Side-chain swaps in an antibody Fv against a ribonuclease P protein

The starting design was an antibody Fv modelled against the ribonuclease P protein component from Lachnospiraceae, sitting across two helices and the tail of the target. Every structure and binding outcome here was computed, not measured.

Target sequence: MKNKDFQIIYKEGKSYANKYLVMYIRENNTDHNRLGISVSKKVGNSIVRHRLTRLIRESYRLQEEHFKRGLDIVVIAKNSAKGKSYHDIESALLHLGSLHEIIE

Starting design: VH: QVQLQQPGAELVKPGASVKLSCKASGYTSIFVLTHWVKQRPGRGLEWIGRINTYFGRTAYNEKFKSKATLTVDKPSSTAYMALSSLTSADSAVYYCARTDLGYGKYSIYWGQGTTLTVSS VL: QAVVTQESALTTSPGETVTLTCRSSTGAAIRVSRGNWVQEKPDHLFTGLIGGRGRRFPGVPARFSGSLIGDKAALTITGGQTEDEAIYFCALRYNRRWVFGGGTKLTVL

Predicted structure:
Amino acid sequence: MKNKDFQIIYKEGKSYANKYLVMYIRENNTDHNRLGISVSKKVGNSIVRHRLTRLIRESYRLQEEHFKRGLDIVVIAKNSAKGKSYHDIESALLHLGSLHEIIE
Amino acid sequence: QVQLQQPGAELVKPGASVKLSCKASGYTSIFVLTHWVKQRPGRGLEWIGRINTYFGRTAYNEKFKSKATLTVDKPSSTAYMALSSLTSADSAVYYCARTDLGYGKYSIYWGQGTTLTVSS
Amino acid sequence: QAVVTQESALTTSPGETVTLTCRSSTGAAIRVSRGNWVQEKPDHLFTGLIGGRGRRFPGVPARFSGSLIGDKAALTITGGQTEDEAIYFCALRYNRRWVFGGGTKLTVL
């Protein structure tokens, strides 16, 4: 997703947060989903940010088939996500999917 | 392996209420939806509703909104369906079905059903 | 509300391929919803077979497959076996609700 896509979803999308992640969603009028991931430099160095990005992307990839279709989704890692396991990140992602009622 | 335990049978009188249970064992998933389904002979399956175990948030088939109440007890991993103002039309087999997510998996499990007989 | 329609009964023989279909009165629902297939064997034994987008649940034999054929969801049993004699229900998801078809009684002779 491009920066303009992020700005649109932040402005118009519905959001929920938990301890580790924030998730924005917006309908995109297609039959597929798009994922954007944002990890602020405040969370850590490039090694920390790449790790968190990989954990979020991998948990989304494995669970995505159970999500409602036609969504633009942005996931933002909070400082508290630093150092958390794959299981913690997957749990946080699914929790937000449940809050948004997009788990099917 | 996740198993869903339901009582085999319940016998109740018209006008009474009943609370059917669905206890999960072997459960390790982070996210669970519990669905409830009614089966009467010759009438197929009717979806009653579902409950999200994280938030207790429910969704009901409109036909059952005044009949059924779904709850969950997280410590015991038990979902409940209360049926009120019972009539002979409520005599049926009632199933719970649970979806489990996590560890890159998606699974659905069915209980063996509770046969509810409403008789005077 | 949406009505989900299935064949009431089908007959097949061991080794043959049979296809069960599932149609929604709101035809668009098949394109965007998730057709699910559930098998019922005697004594209320329910087994999930096919989830959204035609994916088999873990442990389900490879002879079962889910697909879309035009405006219908389809369950195909390739090389059917005698133990496949059962009732098969189609379930569609609408607005976070399940709507079941009436079930297809499959006889294997």
């Amino acid at each position: 997703m491009k920066n303009k896509d992020f700005q649109i979803i932040y402005k118009e999308g519905k959001s929920y947060a938990n301890k580790y992640l924030v998730m924005y969603i917006r309908e995109n009028n297609t039959d597929h989903n798009r994922l954007g991931i944002s990890v602020s430099k405040k969370v850590g160095n490039s090694i920390v940010r790449h790790r968190l990005t990989r954990l979020i992307r991998e948990s989304y990839r494995l669970q995505e088939e159970h999500f409602k279709r036609g969504l633009d989704i942005v996931v933002i890692a909070k400082n508290s996500a630093k150092g958390k396991s794959y299981h913690d990140i997957e749990s946080a992602l699914l929790h937000l999917g449940s809050l948004h009622e997009i788990i099917e | 392996q996740v198993q869903l335990q339901q009582p085999g049978a319940e016998l109740v009188k018209p006008g009474a209420s009943v609370k059917l249970s669905c206890k999960a064992s072997g459960y390790t998933s982070i996210f669970v939806l519990t669905h409830w389904v009614k089966q009467r002979p010759g009438r197929g399956l009717e979806w009653i509703g579902r409950i999200n175990t994280y938030f207790g948030r429910t969704a009901y088939n409109e036909k059952f909104k005044s009949k059924a109440t779904l709850t969950v007890d997280k410590p015991s991993s038990t979902a409940y369906m209360a049926l009120s103002s019972l009539t002979s039309a409520d005599s049926a087999v009632y199933y719970c079905a649970r979806t489990d997510l996590g560890y890159g998996k998606y699974s659905i499990y069915w209980g063996q059903g509770t046969t509810l007989t409403v008789s005077s | 509300q949406a009505v989900v329609t299935q064949e009431s009964a089908l007959t097949t023989s061991p080794g043959e391929t049979v296809t069960l279909t599932c149609r929604s009165s709101t035809g668009a629902a098949i394109r965007v919803s998730r057709g699910n297939w559930v098998q019922e064997k005697p004594d209320h034994l329910f087994t999930g077979l096919i989830g959204g987008r035609g994916r088999r649940f873990p442990g389900v034999p490879a002879r079962f497959s889910g697909s879309l054929i035009g405006d219908k969801a389809a369950l195909t049993i390739t090389g059917g076996q005698t133990e496949d004699e059962a009732i098969y229900f189609c379930a569609l998801r609408y607005n976070r609700r399940w709507v079941f078809g009436g079930g297809t009684k499959l006889t294997v002779l």

Numbering is sequential along each chain. Binder residues are marked VH or VL, and unmarked residues belong to the target. VH covered the helix running through H87, E90, L94 and S98, and reached H66 and I103. VL presented arginines to E65, to the tail at E101 and E104, and to the like-charged R69. Each candidate was built on the best design so far, the incumbent, and compared with it.

The first candidate was VH G102H in CDR-H3, where the glycine grazed Q63, E90 and L94. It was predicted to grip the target less firmly and was dropped. No reliable pose emerged, but a ring may not fit where the loop approaches both helices.

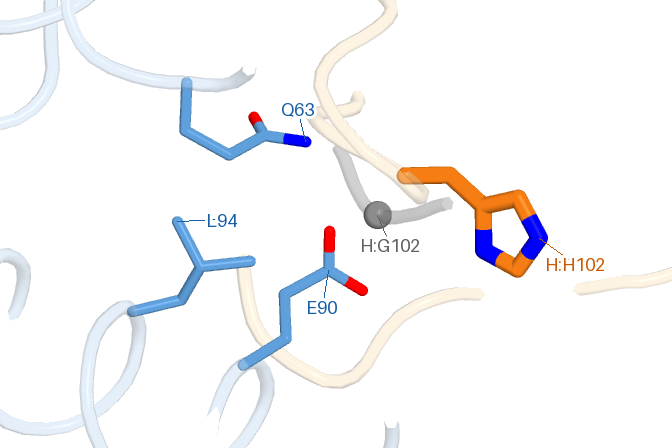
VH G102H on the earlier pose near Q63, E90 and L94, with the old side chain gray, the new one orange and target residues blue. Each close-up shows one of several predicted models, with close polar atoms joined by dashes; a bond that most other predictions lack is treated as absent in the text.

Next, VH L33F in CDR-H1 was paired with VL N95D in CDR-L3. The leucine brushed I103, and the asparagine had no lasting contact. The modelled interaction benefited, and this became the incumbent. VH F33 rested against I103, while VL D95 and VH R50 hydrogen-bonded to the backbone of E104. Both swaps plausibly helped secure the tail, though this candidate could not apportion credit.

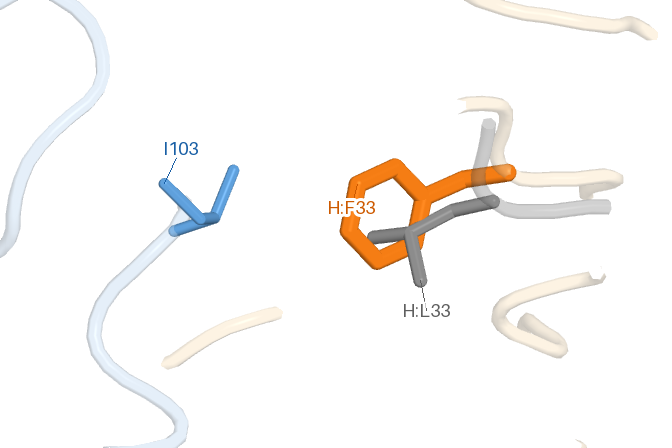
VH L33F beside I103.

VH F31N replaced a CDR-H1 ring lying against S91, L94 and H95. The variant gained predicted affinity and was carried forward. The asparagine kept contact with L94 and hydrogen-bonded to S98, while VH I30 reached H95. A smaller side chain may have let the loop settle better against the helix.

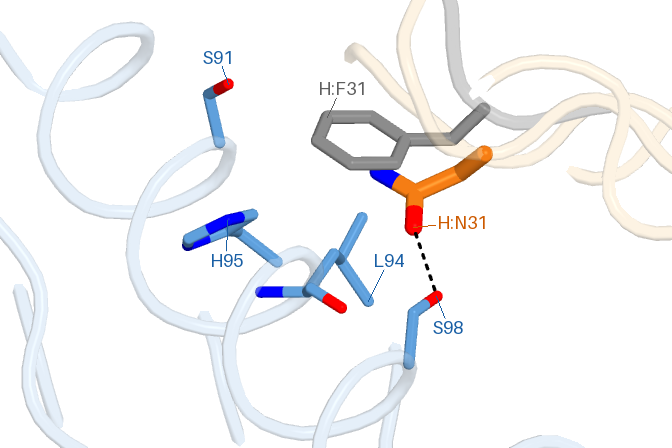
VH F31N with S91, L94, H95 and S98.

VL W98F changed a CDR-L3 tryptophan with no persistent target contact. The computed outcome was strongly negative, and the swap was discarded. The phenylalanine made no steady contact either, but bonds from VL R53 to E65 and VL R93 to H66 disappeared. The tryptophan may support the surrounding loops from within the Fv.

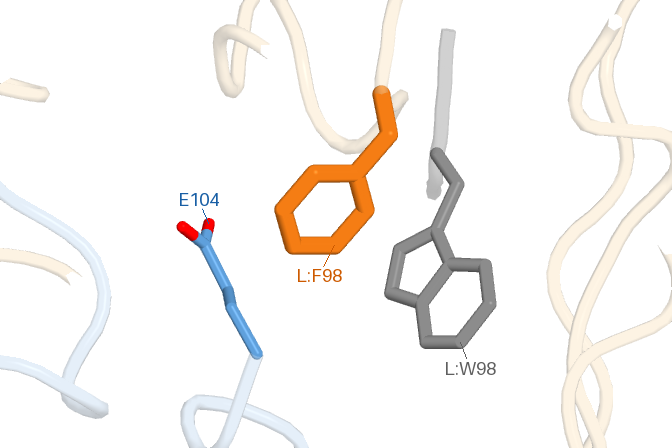
VL W98F and the target's E104.

VH R50T replaced the CDR-H2 arginine that hydrogen-bonded to the backbone of I103 and E104. Predicted engagement was reduced, so the incumbent stayed. Threonine only skimmed E104, and VL R53 lost its salt bridges to E64 and E65. The short side chain probably could not reach the tail's backbone.

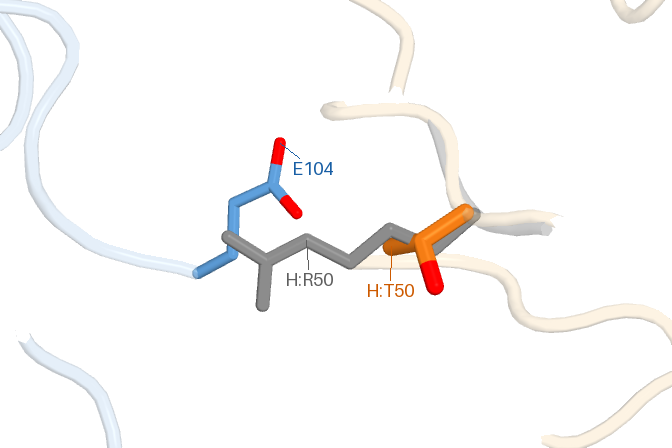
VH R50T near E104, with the old binder laid onto the new pose.

VL D95N restored the original asparagine at a position bonded to E104 through the backbone. This was predicted to be detrimental, and the aspartate was retained. The backbone bond survived, although VH L101 lost contact with I103. The result suggests that aspartate contributed to the earlier paired gain, but the contacts do not explain how.

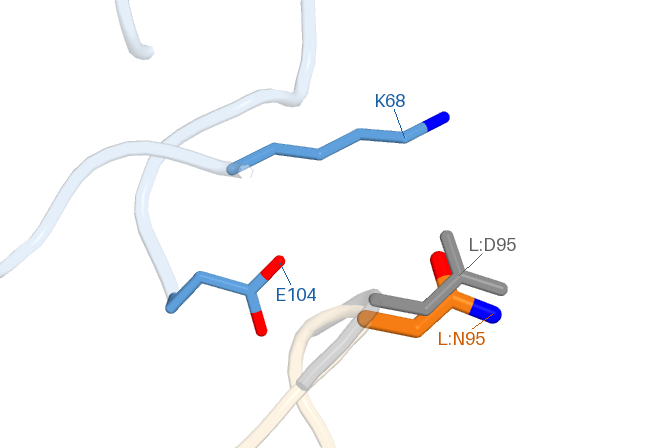
VL D95N with K68 and E104.

VL R55H altered a CDR-L2 arginine that formed a salt bridge with E65. The resulting binder was expected to grip far less firmly and was set aside. Histidine found no stable partner, and VH R50 traded its backbone bonds for a salt bridge with E104. Shorter and mostly uncharged, histidine was probably a poor match for E65.

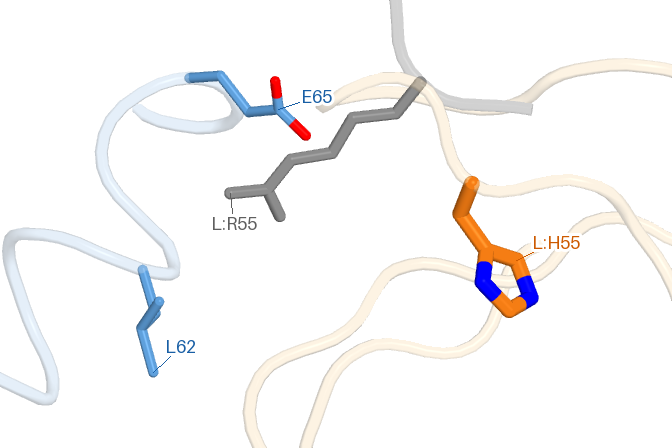
VL R55H with L62 and E65.

VL R96N replaced a CDR-L3 arginine that lay against E101, paired with its charge and made a backbone bond to E104. The modelled interaction suffered, and the arginine stayed. Asparagine made only glancing contact with the tail, and VH R50 and VL D95 lost their bonds to E104. Removing the charge pair likely loosened the whole segment.

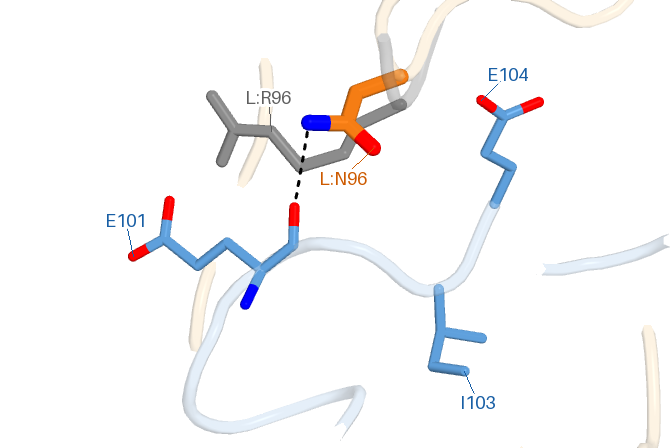
VL R96N with E101, I103 and E104.

VH L101W came together with VL Y94L. The CDR-H3 leucine sat against H66 and I103, and the CDR-L3 tyrosine had a backbone bond to E104. The variant lost much of its predicted affinity and was rejected. It could not be placed with confidence. Tryptophan may have crowded the space between H66 and I103, but either swap could be responsible.

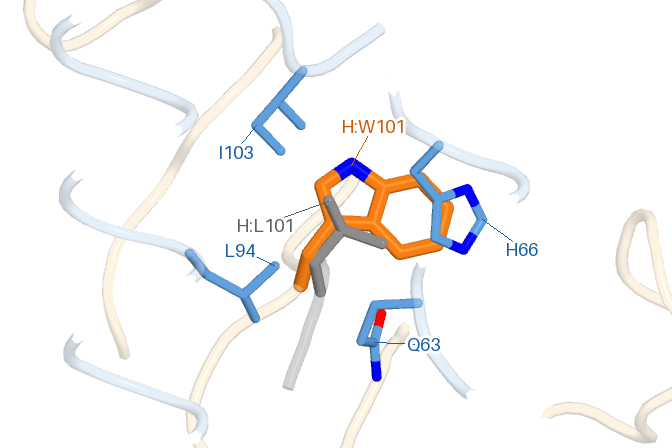
VH L101W with Q63, H66, L94 and I103.

VH G104H added a side chain to a CDR-H3 glycine with a backbone hydrogen bond to E90. The computed result was sharply negative for binding, leaving the incumbent in place. The model found no dependable arrangement. As at VH G102, glycine probably allowed a close approach or a backbone shape that histidine could not.

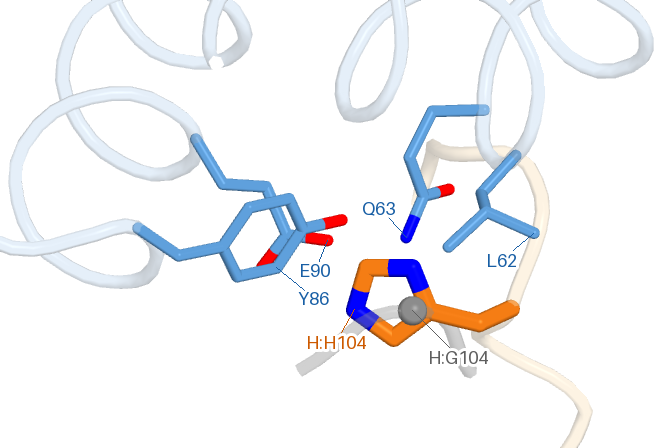
VH G104H on the earlier pose with L62, Q63, Y86 and E90.

VH R50W put an aromatic ring in place of the arginine bonded to the backbone of I103 and E104. Modelled engagement fell, and the swap was not kept. Tryptophan leaned on E104 without making those bonds, and the salt bridge from VL R55 to E65 vanished. With both a small and a bulky replacement falling short, arginine's far-reaching hydrogen-bond donors seemed to matter more than size.

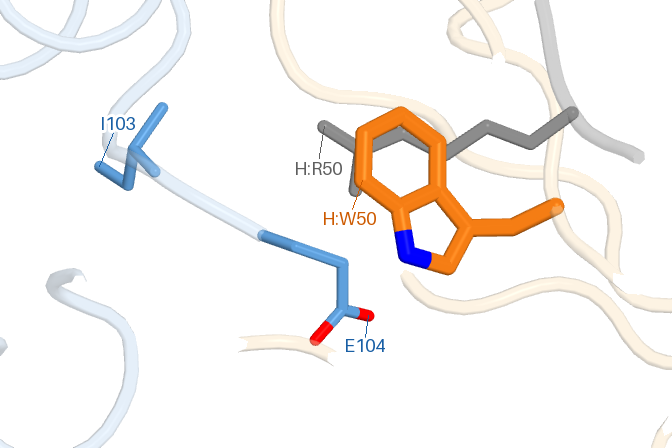
VH R50W with I103 and E104.

VL R53V and VL R55I changed CDR-L2 together. VL R53 formed salt bridges with E64 and E65, and VL R55 with E65. The pair was predicted to be highly detrimental and was dropped. No trustworthy pose remained. Short hydrophobic side chains presumably left the glutamates without partners, consistent with VL R55H, though the share due to VL R53V was not isolated.

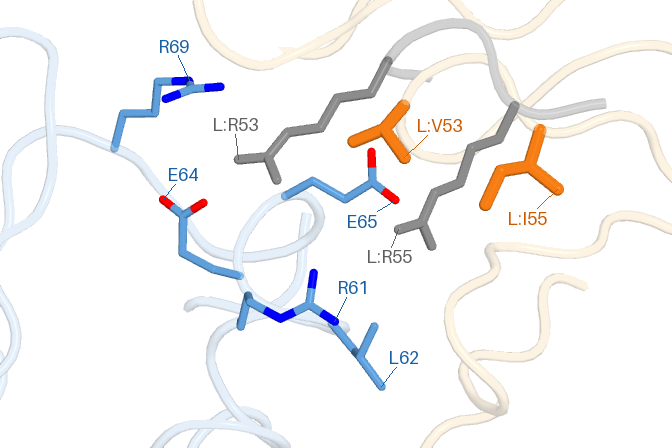
VL R53V and VL R55I on the earlier pose with R61, L62, E64, E65 and R69.

VL R34P in CDR-L1 was combined with VL R53T. The first arginine sat near the like-charged R69, and the second paired with E64 and E65. The predicted grip was far weaker, and neither swap was kept. The binding mode was uncertain. Any relief of repulsion may have been outweighed by lost salt bridges or by proline distorting the loop.

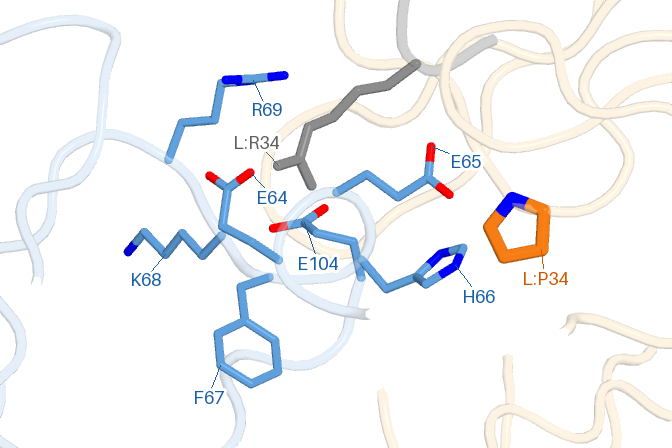
VL R34P on the earlier pose with E64, E65, H66, F67, K68, R69 and E104.

VL R96G removed the side chain that lay along E101 and formed a salt bridge with it. The computed interaction suffered, so the incumbent held. Glycine kept the backbone bond to E104, but VH R50 lost its bonds to the tail, and VL D95 sat near the like-charged E104. As with asparagine, the missing positive charge was the likely cause.

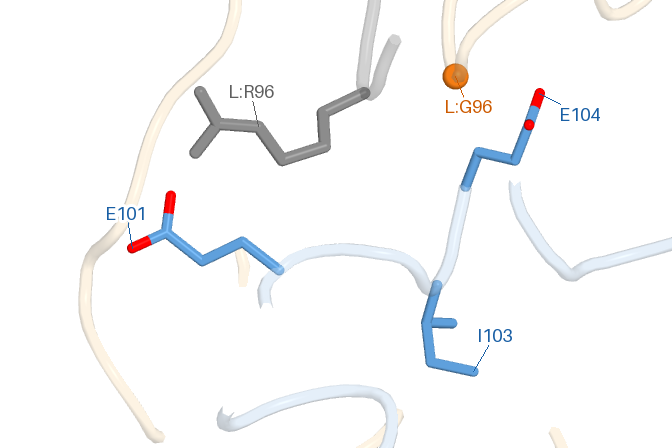
VL R96G with E101, I103 and E104.

VH N31L replaced the asparagine that touched L94 and hydrogen-bonded to S98. The variant gained predicted affinity and became the incumbent. Leucine nestled against L94, S98 and I103, while VH I30 shifted from H95 to H87, E90 and S91. The hydrogen bond was apparently dispensable. Since both replacements improved on phenylalanine, this site seemed to prefer a medium-sized side chain, ideally a nonpolar one.

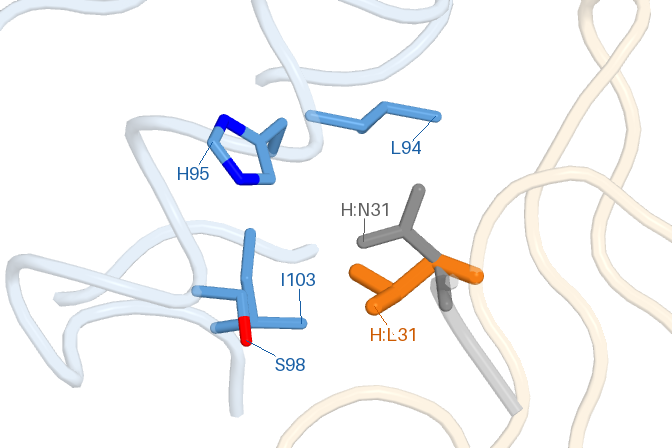
VH N31L with L94, H95, S98 and I103.

That candidate was the best overall, differing from the start by VH F31L, VH L33F and VL N95D. It was predicted to bind far better than the starting design, with moderate confidence in the modelled interface.

Final design: VH: QVQLQQPGAELVKPGASVKLSCKASGYTSILVFTHWVKQRPGRGLEWIGRINTYFGRTAYNEKFKSKATLTVDKPSSTAYMALSSLTSADSAVYYCARTDLGYGKYSIYWGQGTTLTVSS VL: QAVVTQESALTTSPGETVTLTCRSSTGAAIRVSRGNWVQEKPDHLFTGLIGGRGRRFPGVPARFSGSLIGDKAALTITGGQTEDEAIYFCALRYDRRWVFGGGTKLTVL

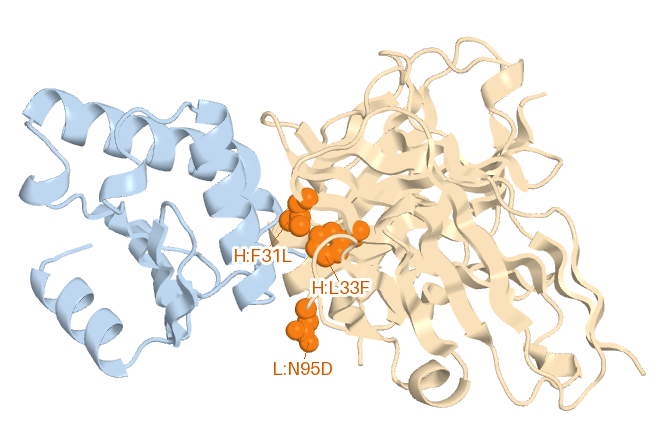
The final complex, with the target pale blue, the binder pale orange and side chains that differ from the start as orange spheres.

The predictions favored a binder that covered the L94 and I103 patch with nonpolar side chains, using leucine at VH 31 alongside VH F33 and VH L101, although the last two were never varied alone. VH I30, VH F55 and VH Y103 also lined that helix but went untested. The acidic tail favored arginine at VH 50 for its backbone and at VL 96 for E101, with aspartate preferred over asparagine at VL 95. E65 favored arginine at VL 55, and VL R53 appeared to help by pairing with E64 and E65, though it was only changed in combinations. The predictions argued against removing those arginines, adding bulk at VH G102 or VH G104, or shrinking VL W98, which mattered without steadily touching the target.